# Mutating a minibinder against a nicotinamide-nucleotide amidase

The target was a nicotinamide-nucleotide amidase from Planctomycetaceae, possibly a single domain of the full protein. The binding site comprised an exposed β-strand, its flanking loops and neighbouring helices. Every structure and binding effect described here was predicted by computation, not measured.

Target sequence: MTEIERQLATVAQQVAEALQKRGMKLVLTESCTGGLVASTLTAIPGISQYFCGSAVTYRDETKASWLQVSRSDLANPKIGAVSPHVAEQMCQGALAQTPEADLAGSTTGHLGPNAPAEFDGVVFVGIALRSGTSVTVQRRTVSKQAPAGWTLRNYRRYEAAILVLQAVLKALA

Starting binder, 75 residues: VTFSDESLRIIESEAALVRSVIEQRLANGLSVTRVELSASDKTEDEQDLLREYLADVADALGLDEIVVDFDDDDQ

In the starting model, the binder's first strand paired with the target's through backbone hydrogen bonds, from binder Thr33, Arg34 and Glu36 to target Thr133, Val135 and Val137. The binder's first helix lay across target Pro84, His85, Glu88 and Gln89, while its second strand offered acidic side chains to target Arg140 and Lys170.

Each variant carried one binder mutation and was compared with the incumbent, the best design up to that point.

## 1. D71Q

The predicted verdict on D71Q was an impaired binder. Asp71, on the binder's second strand, had formed salt bridges with target Arg140 and Lys170, whereas neutral glutamine only grazed Lys170. Binder Glu36 also lost its bridge to that lysine. Removing charge beside a basic patch probably accounted for the decline, and the starting design stayed.

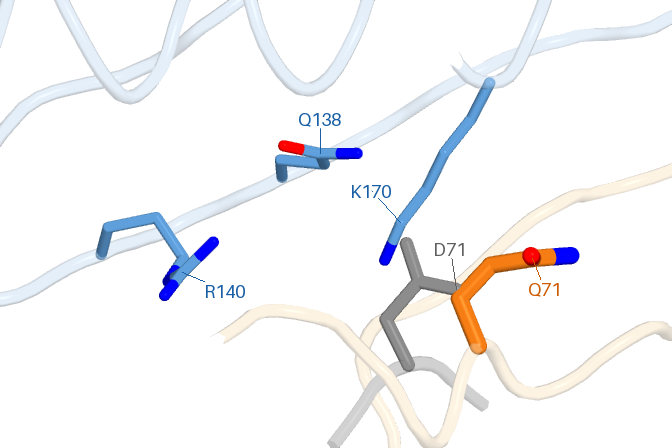
D71Q near target Gln138, Arg140 and Lys170, with the old side chain gray, the new one orange and target residues blue. Only one of the repeated predictions is pictured each time, with dashes for its possible hydrogen bonds; the text follows the consensus of the predictions, so the two can differ.

## 2. N28R

The computed effect of N28R on binding was an improvement. Asn28, in the first helix, had no lasting target contact, and the longer arginine merely brushed target Gln89. Binder Leu17 gained contact with target Val137, but polar contacts from binder Arg25 and Glu36 disappeared. These shifts did not clearly explain the gain. The variant became the incumbent.

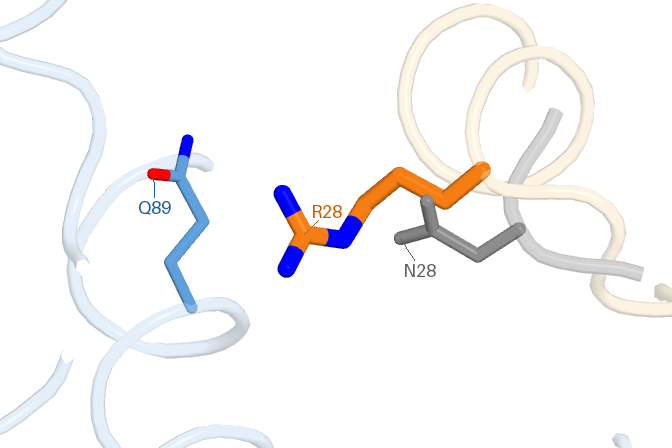
N28R beside target Gln89.

## 3. S40D

Computationally, the binder carrying S40D bound more favorably than the incumbent. Ser40, in the loop after the first strand, had not engaged the target consistently; aspartate formed a salt bridge with target Arg140. That pairing apparently outweighed the loss of binder Asp71's bridge to target Lys170 and some packing against target Val135. S40D was carried forward.

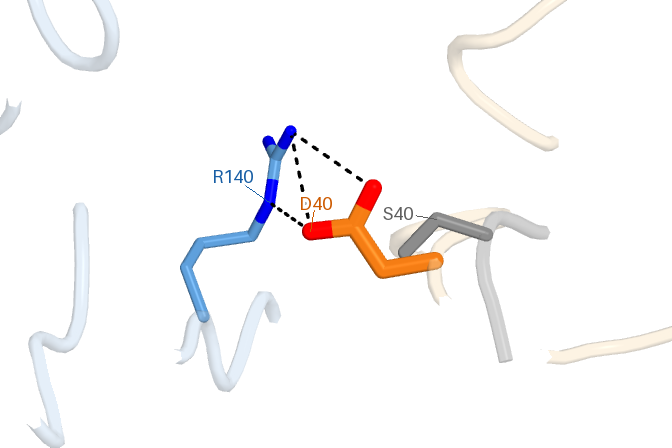
S40D beside target Arg140.

## 4. D71M

With D71M, the binder was predicted to bind less readily. Methionine exchanged the salt bridge to target Arg140 for packing against target Gln138, Ala167 and Lys170, and binder Ser38 lost contact with Gln138. The added nonpolar surface seemed a poor substitute for charge, and Asp71 was retained.

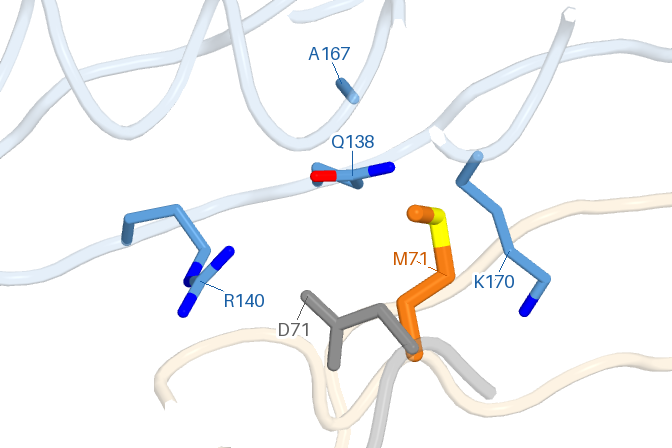
D71M among target Gln138, Arg140, Ala167 and Lys170.

## 5. D71W

For D71W, the modelled verdict was an impaired binder. Tryptophan rested on the same target residues as methionine and likewise gave up the Arg140 salt bridge. Polar, aliphatic and aromatic replacements had now all fallen short, suggesting that this position valued negative charge over size. The incumbent stood.

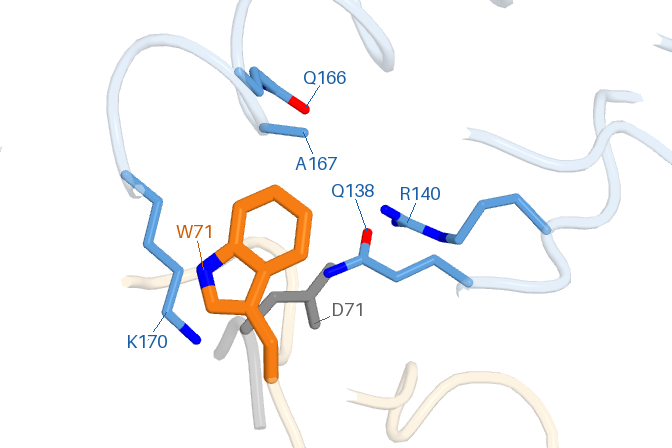
D71W among target Gln138, Arg140, Gln166, Ala167 and Lys170.

## 6. L17E

The predicted effect of L17E was neutral. Leu17, in the first helix, had lain against target Pro84 and Val137; glutamate kept only Pro84. Binder Val21 left target His85 and gained Glu88 and Val135, so the helix may have compensated by resettling. With no advantage shown, leucine stayed.

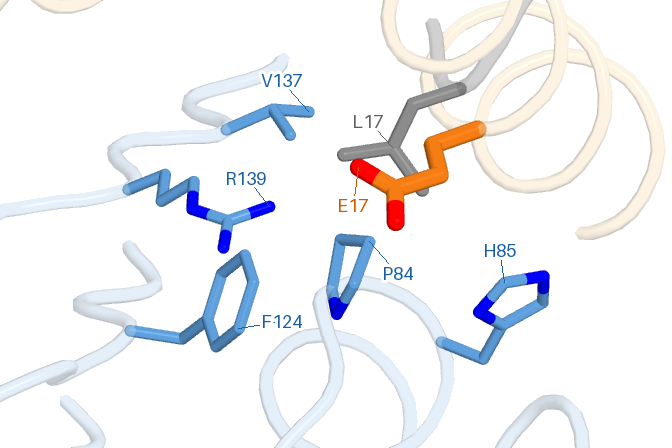
L17E near target Pro84, His85, Phe124, Val137 and Arg139.

## 7. S38Y

In the calculation, the S38Y variant bound more favorably than the incumbent. Ser38, on the first strand, had touched target Gln138 and hydrogen-bonded to target Arg140. Tyrosine preserved both interactions and also packed against Arg140, plausibly because a flat ring suits arginine's long side chain and planar tip.

Binder Asp40 and Asp71 both lost their salt bridges to Arg140, with Asp71 instead hydrogen-bonding to Gln138 and touching target Lys170. Those bridges were evidently dispensable in this arrangement. The variant became the incumbent.

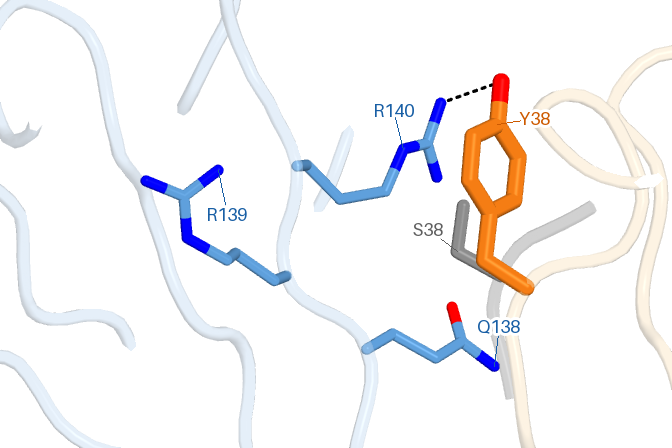
S38Y beside target Gln138, Arg139 and Arg140.

## 8. Y38W

Given Y38W, the binder was expected to bind much less readily. Tryptophan still touched target Gln138 but lost both the packing and the hydrogen bond with target Arg140. Aromatic character alone was apparently insufficient without tyrosine's shape and hydroxyl, so Tyr38 remained.

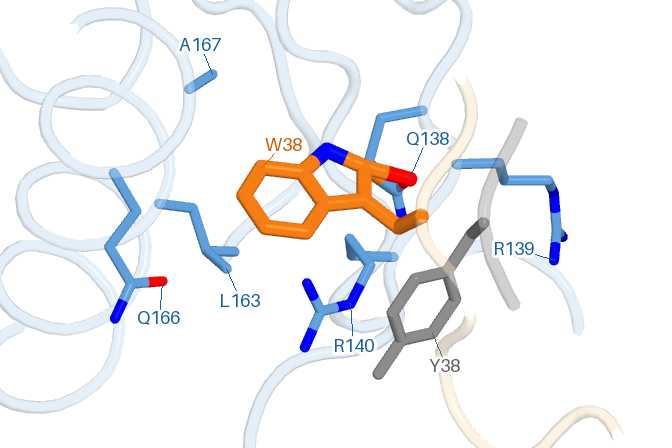
Y38W with target Gln138, Arg139, Arg140, Leu163, Gln166 and Ala167.

## 9. Y38K

The computed verdict on Y38K was a severely impaired binder. Lysine lay against target Arg140 but lost the hydrogen bond and the contact with target Gln138. It also placed one positive charge beside another, and repulsion probably compounded those losses. The mutation was dropped.

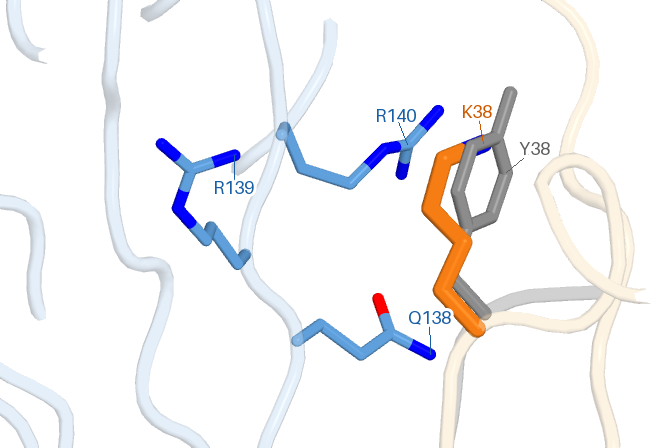
Y38K beside target Gln138, Arg139 and Arg140.

## 10. V35I

The modelled effect of V35I was a reduction in binding. Val35, on the first strand, had sat against target Val135, which isoleucine scarcely reached despite being larger. Its extra carbon may have fitted poorly between the paired strands. New contacts from binder Arg28 to target Gln89 did not compensate, and valine stayed.

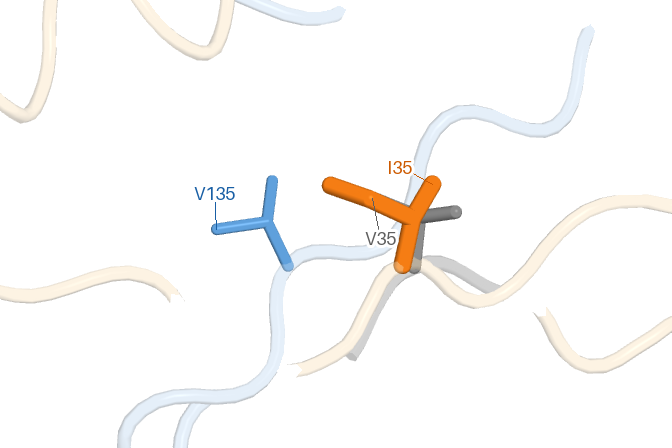
V35I beside target Val135.

## 11. R25L

Computationally, the binder carrying R25L bound far less favorably than the incumbent. Arg25, in the first helix, had formed a salt bridge with target Glu88, lain against Glu88 and Val135, and hydrogen-bonded to the backbone of target Gly132. The leucine variant could not be placed reliably on the target, so its contacts were unknown. Since leucine can supply neither polar interaction, Arg25 was probably an anchor, and it was kept.

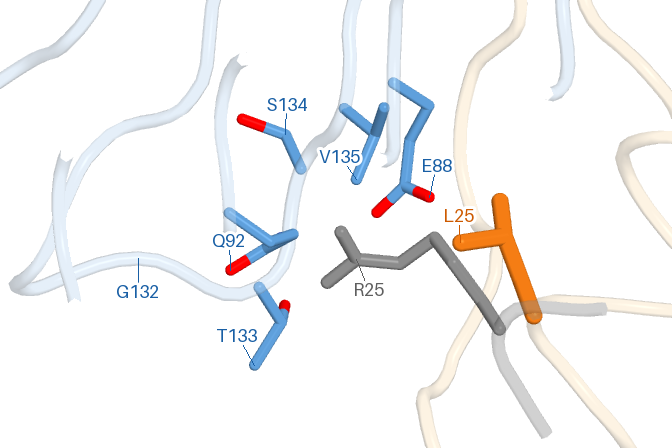
R25L near target Glu88, Gln92, Gly132, Thr133, Ser134 and Val135.

## 12. L17F

With L17F, the binder was predicted to bind far less readily. Phenylalanine kept target Pro84 but lost Val137, as did binder Val21, and binder Arg25 lost its hydrogen bond to target Gly132. The rigid ring may have disturbed the seating of the helix. The incumbent was unchanged.

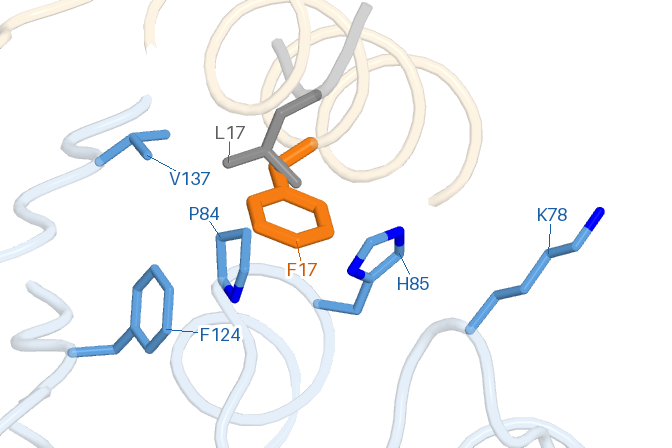
L17F near target Lys78, Pro84, His85, Phe124 and Val137.

## 13. L30I

L30I drew a predicted verdict of severe impairment. Leu30, in the loop between helix and strand, had rested on target Gln92; isoleucine only skimmed Gln92 and Gly132. Binder Leu37 also lost its backbone hydrogen bond to target Gln138. Branching closer to the backbone may have reshaped the loop and shifted the strand. Leucine was retained.

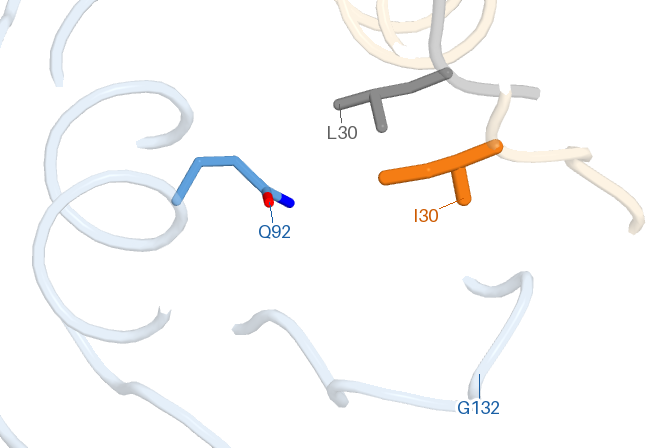
L30I beside target Gln92 and Gly132.

## 14. L17S

The computed effect of L17S was a large reduction in binding, and it was discarded. Serine touched only target Pro84, and binder Val18 also lost target Val137. Yet glutamate at position 17 had given up Val137 without penalty, albeit in an earlier incumbent, so that loss alone could not explain the results. Shape and length may have mattered more than hydrophobicity, with serine too short and phenylalanine too bulky.

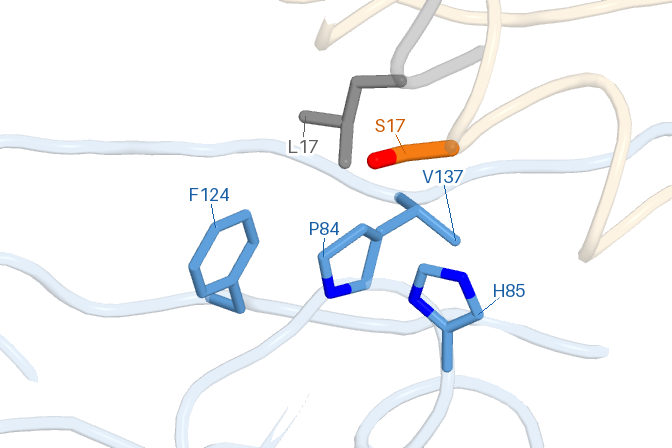
L17S near target Pro84, His85, Phe124 and Val137.

## 15. Y38M

In the model, the Y38M variant bound less favorably than the incumbent. Methionine preserved packing against target Gln138 and Arg140 but lost the hydrogen bond. It suffered less than tryptophan or lysine, which had each surrendered some packing too. Tyrosine, which stayed, seemed to succeed by combining both kinds of interaction.

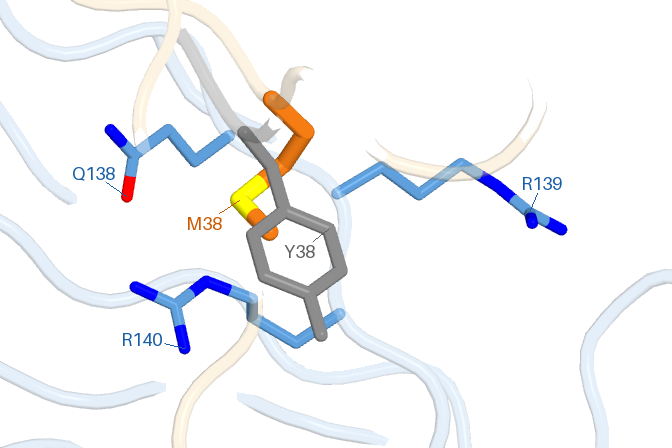
Y38M beside target Gln138, Arg139 and Arg140.

## 16. Q24R

Once Q24R was introduced, the binder was expected to bind much less readily. Gln24, in the first helix, had nestled against target His85 and Gln89, hydrogen-bonding to the former's backbone and to the latter. Arginine abandoned both for a salt bridge with target Asp73, while binder Leu17 and Val21 lost target Val137. The new charge pair apparently came at the expense of the helix's fit, and glutamine was kept.

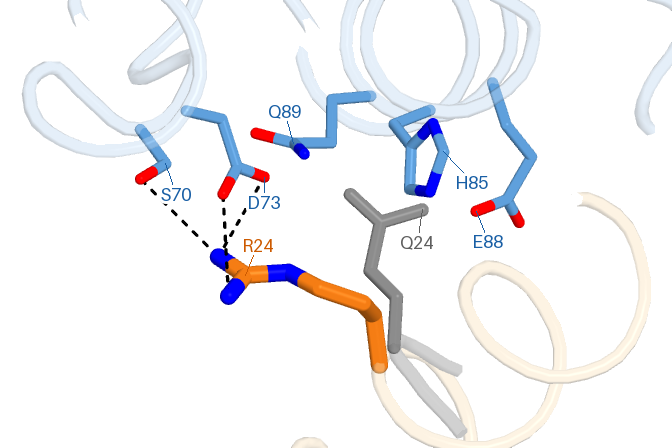
Q24R with target Ser70, Asp73, His85, Glu88 and Gln89.

## 17. L30M

The modelled verdict on L30M was an impaired binder. Methionine still lay against target Gln92, and no contact was lost, so the contacts left the decline unexplained. Alongside the isoleucine result, it suggested a preference for leucine's particular shape. The incumbent held.

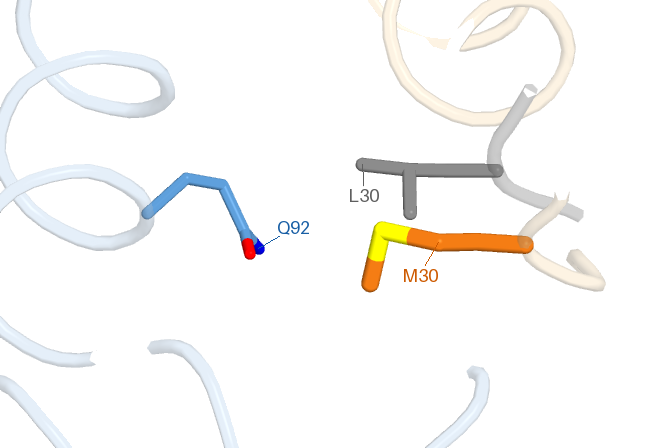
L30M beside target Gln92.

## 18. V32I

The predicted effect of V32I was a large reduction in binding. Val32, in the loop before the first strand, had only lightly touched target Thr133 and Val135. Isoleucine packed more firmly against Val135, but binder Val21, Glu36 and Leu37 lost contacts with target Val137, Thr136 and Gln138, respectively. The added bulk may have levered the strand out of position, and the mutation was not kept.

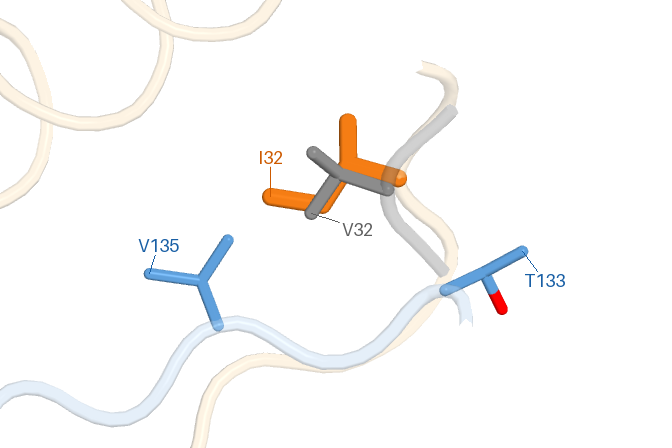
V32I beside target Thr133 and Val135.

## The final design and what the target favored

The best design was variant 7, carrying N28R/S38Y/S40D. It was predicted to bind far better than the start, with a confidently modelled interface.

Final binder: VTFSDESLRIIESEAALVRSVIEQRLARGLSVTRVELYADDKTEDEQDLLREYLADVADALGLDEIVVDFDDDDQ

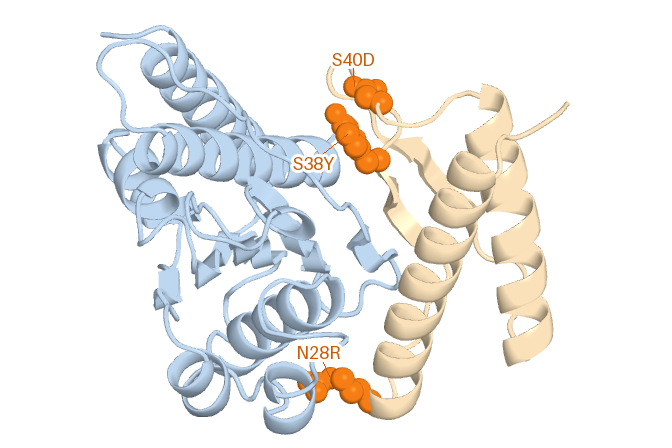
The final complex, with the target pale blue, the binder pale orange and side chains that differ from the start shown as orange spheres.

The predictions favored a binder strand paired with target Thr133 through Gln138, with compact valines at binder positions 32 and 35. On the helix, they favored Arg25 reaching target Glu88 and Gly132, and Gln24 hydrogen-bonding to target His85 and Gln89. Leucine suited position 30, against target Gln92, and position 17, against target Pro84 and Val137, although glutamate was tolerated at 17 in an earlier incumbent. Binder Val18 and Val21, never varied, completed that nonpolar patch.

Near target Arg140, the predictions favored Tyr38, which both packed and hydrogen-bonded, with aspartate retained at 71. Binder Arg28 and Asp40 each helped when introduced, but neither held a steady contact in the final model, where the salt bridge to Arg140 came from the binder's own Asp73.

The changes to avoid were positive charge beside target Arg140, extra bulk at binder positions 32 and 35, an aromatic or very small side chain at 17, and even conservative swaps of Leu30. Above all, the predictions favored preserving the polar contacts of binder Gln24, Arg25 and Tyr38, and a new contact rarely paid when it displaced established ones.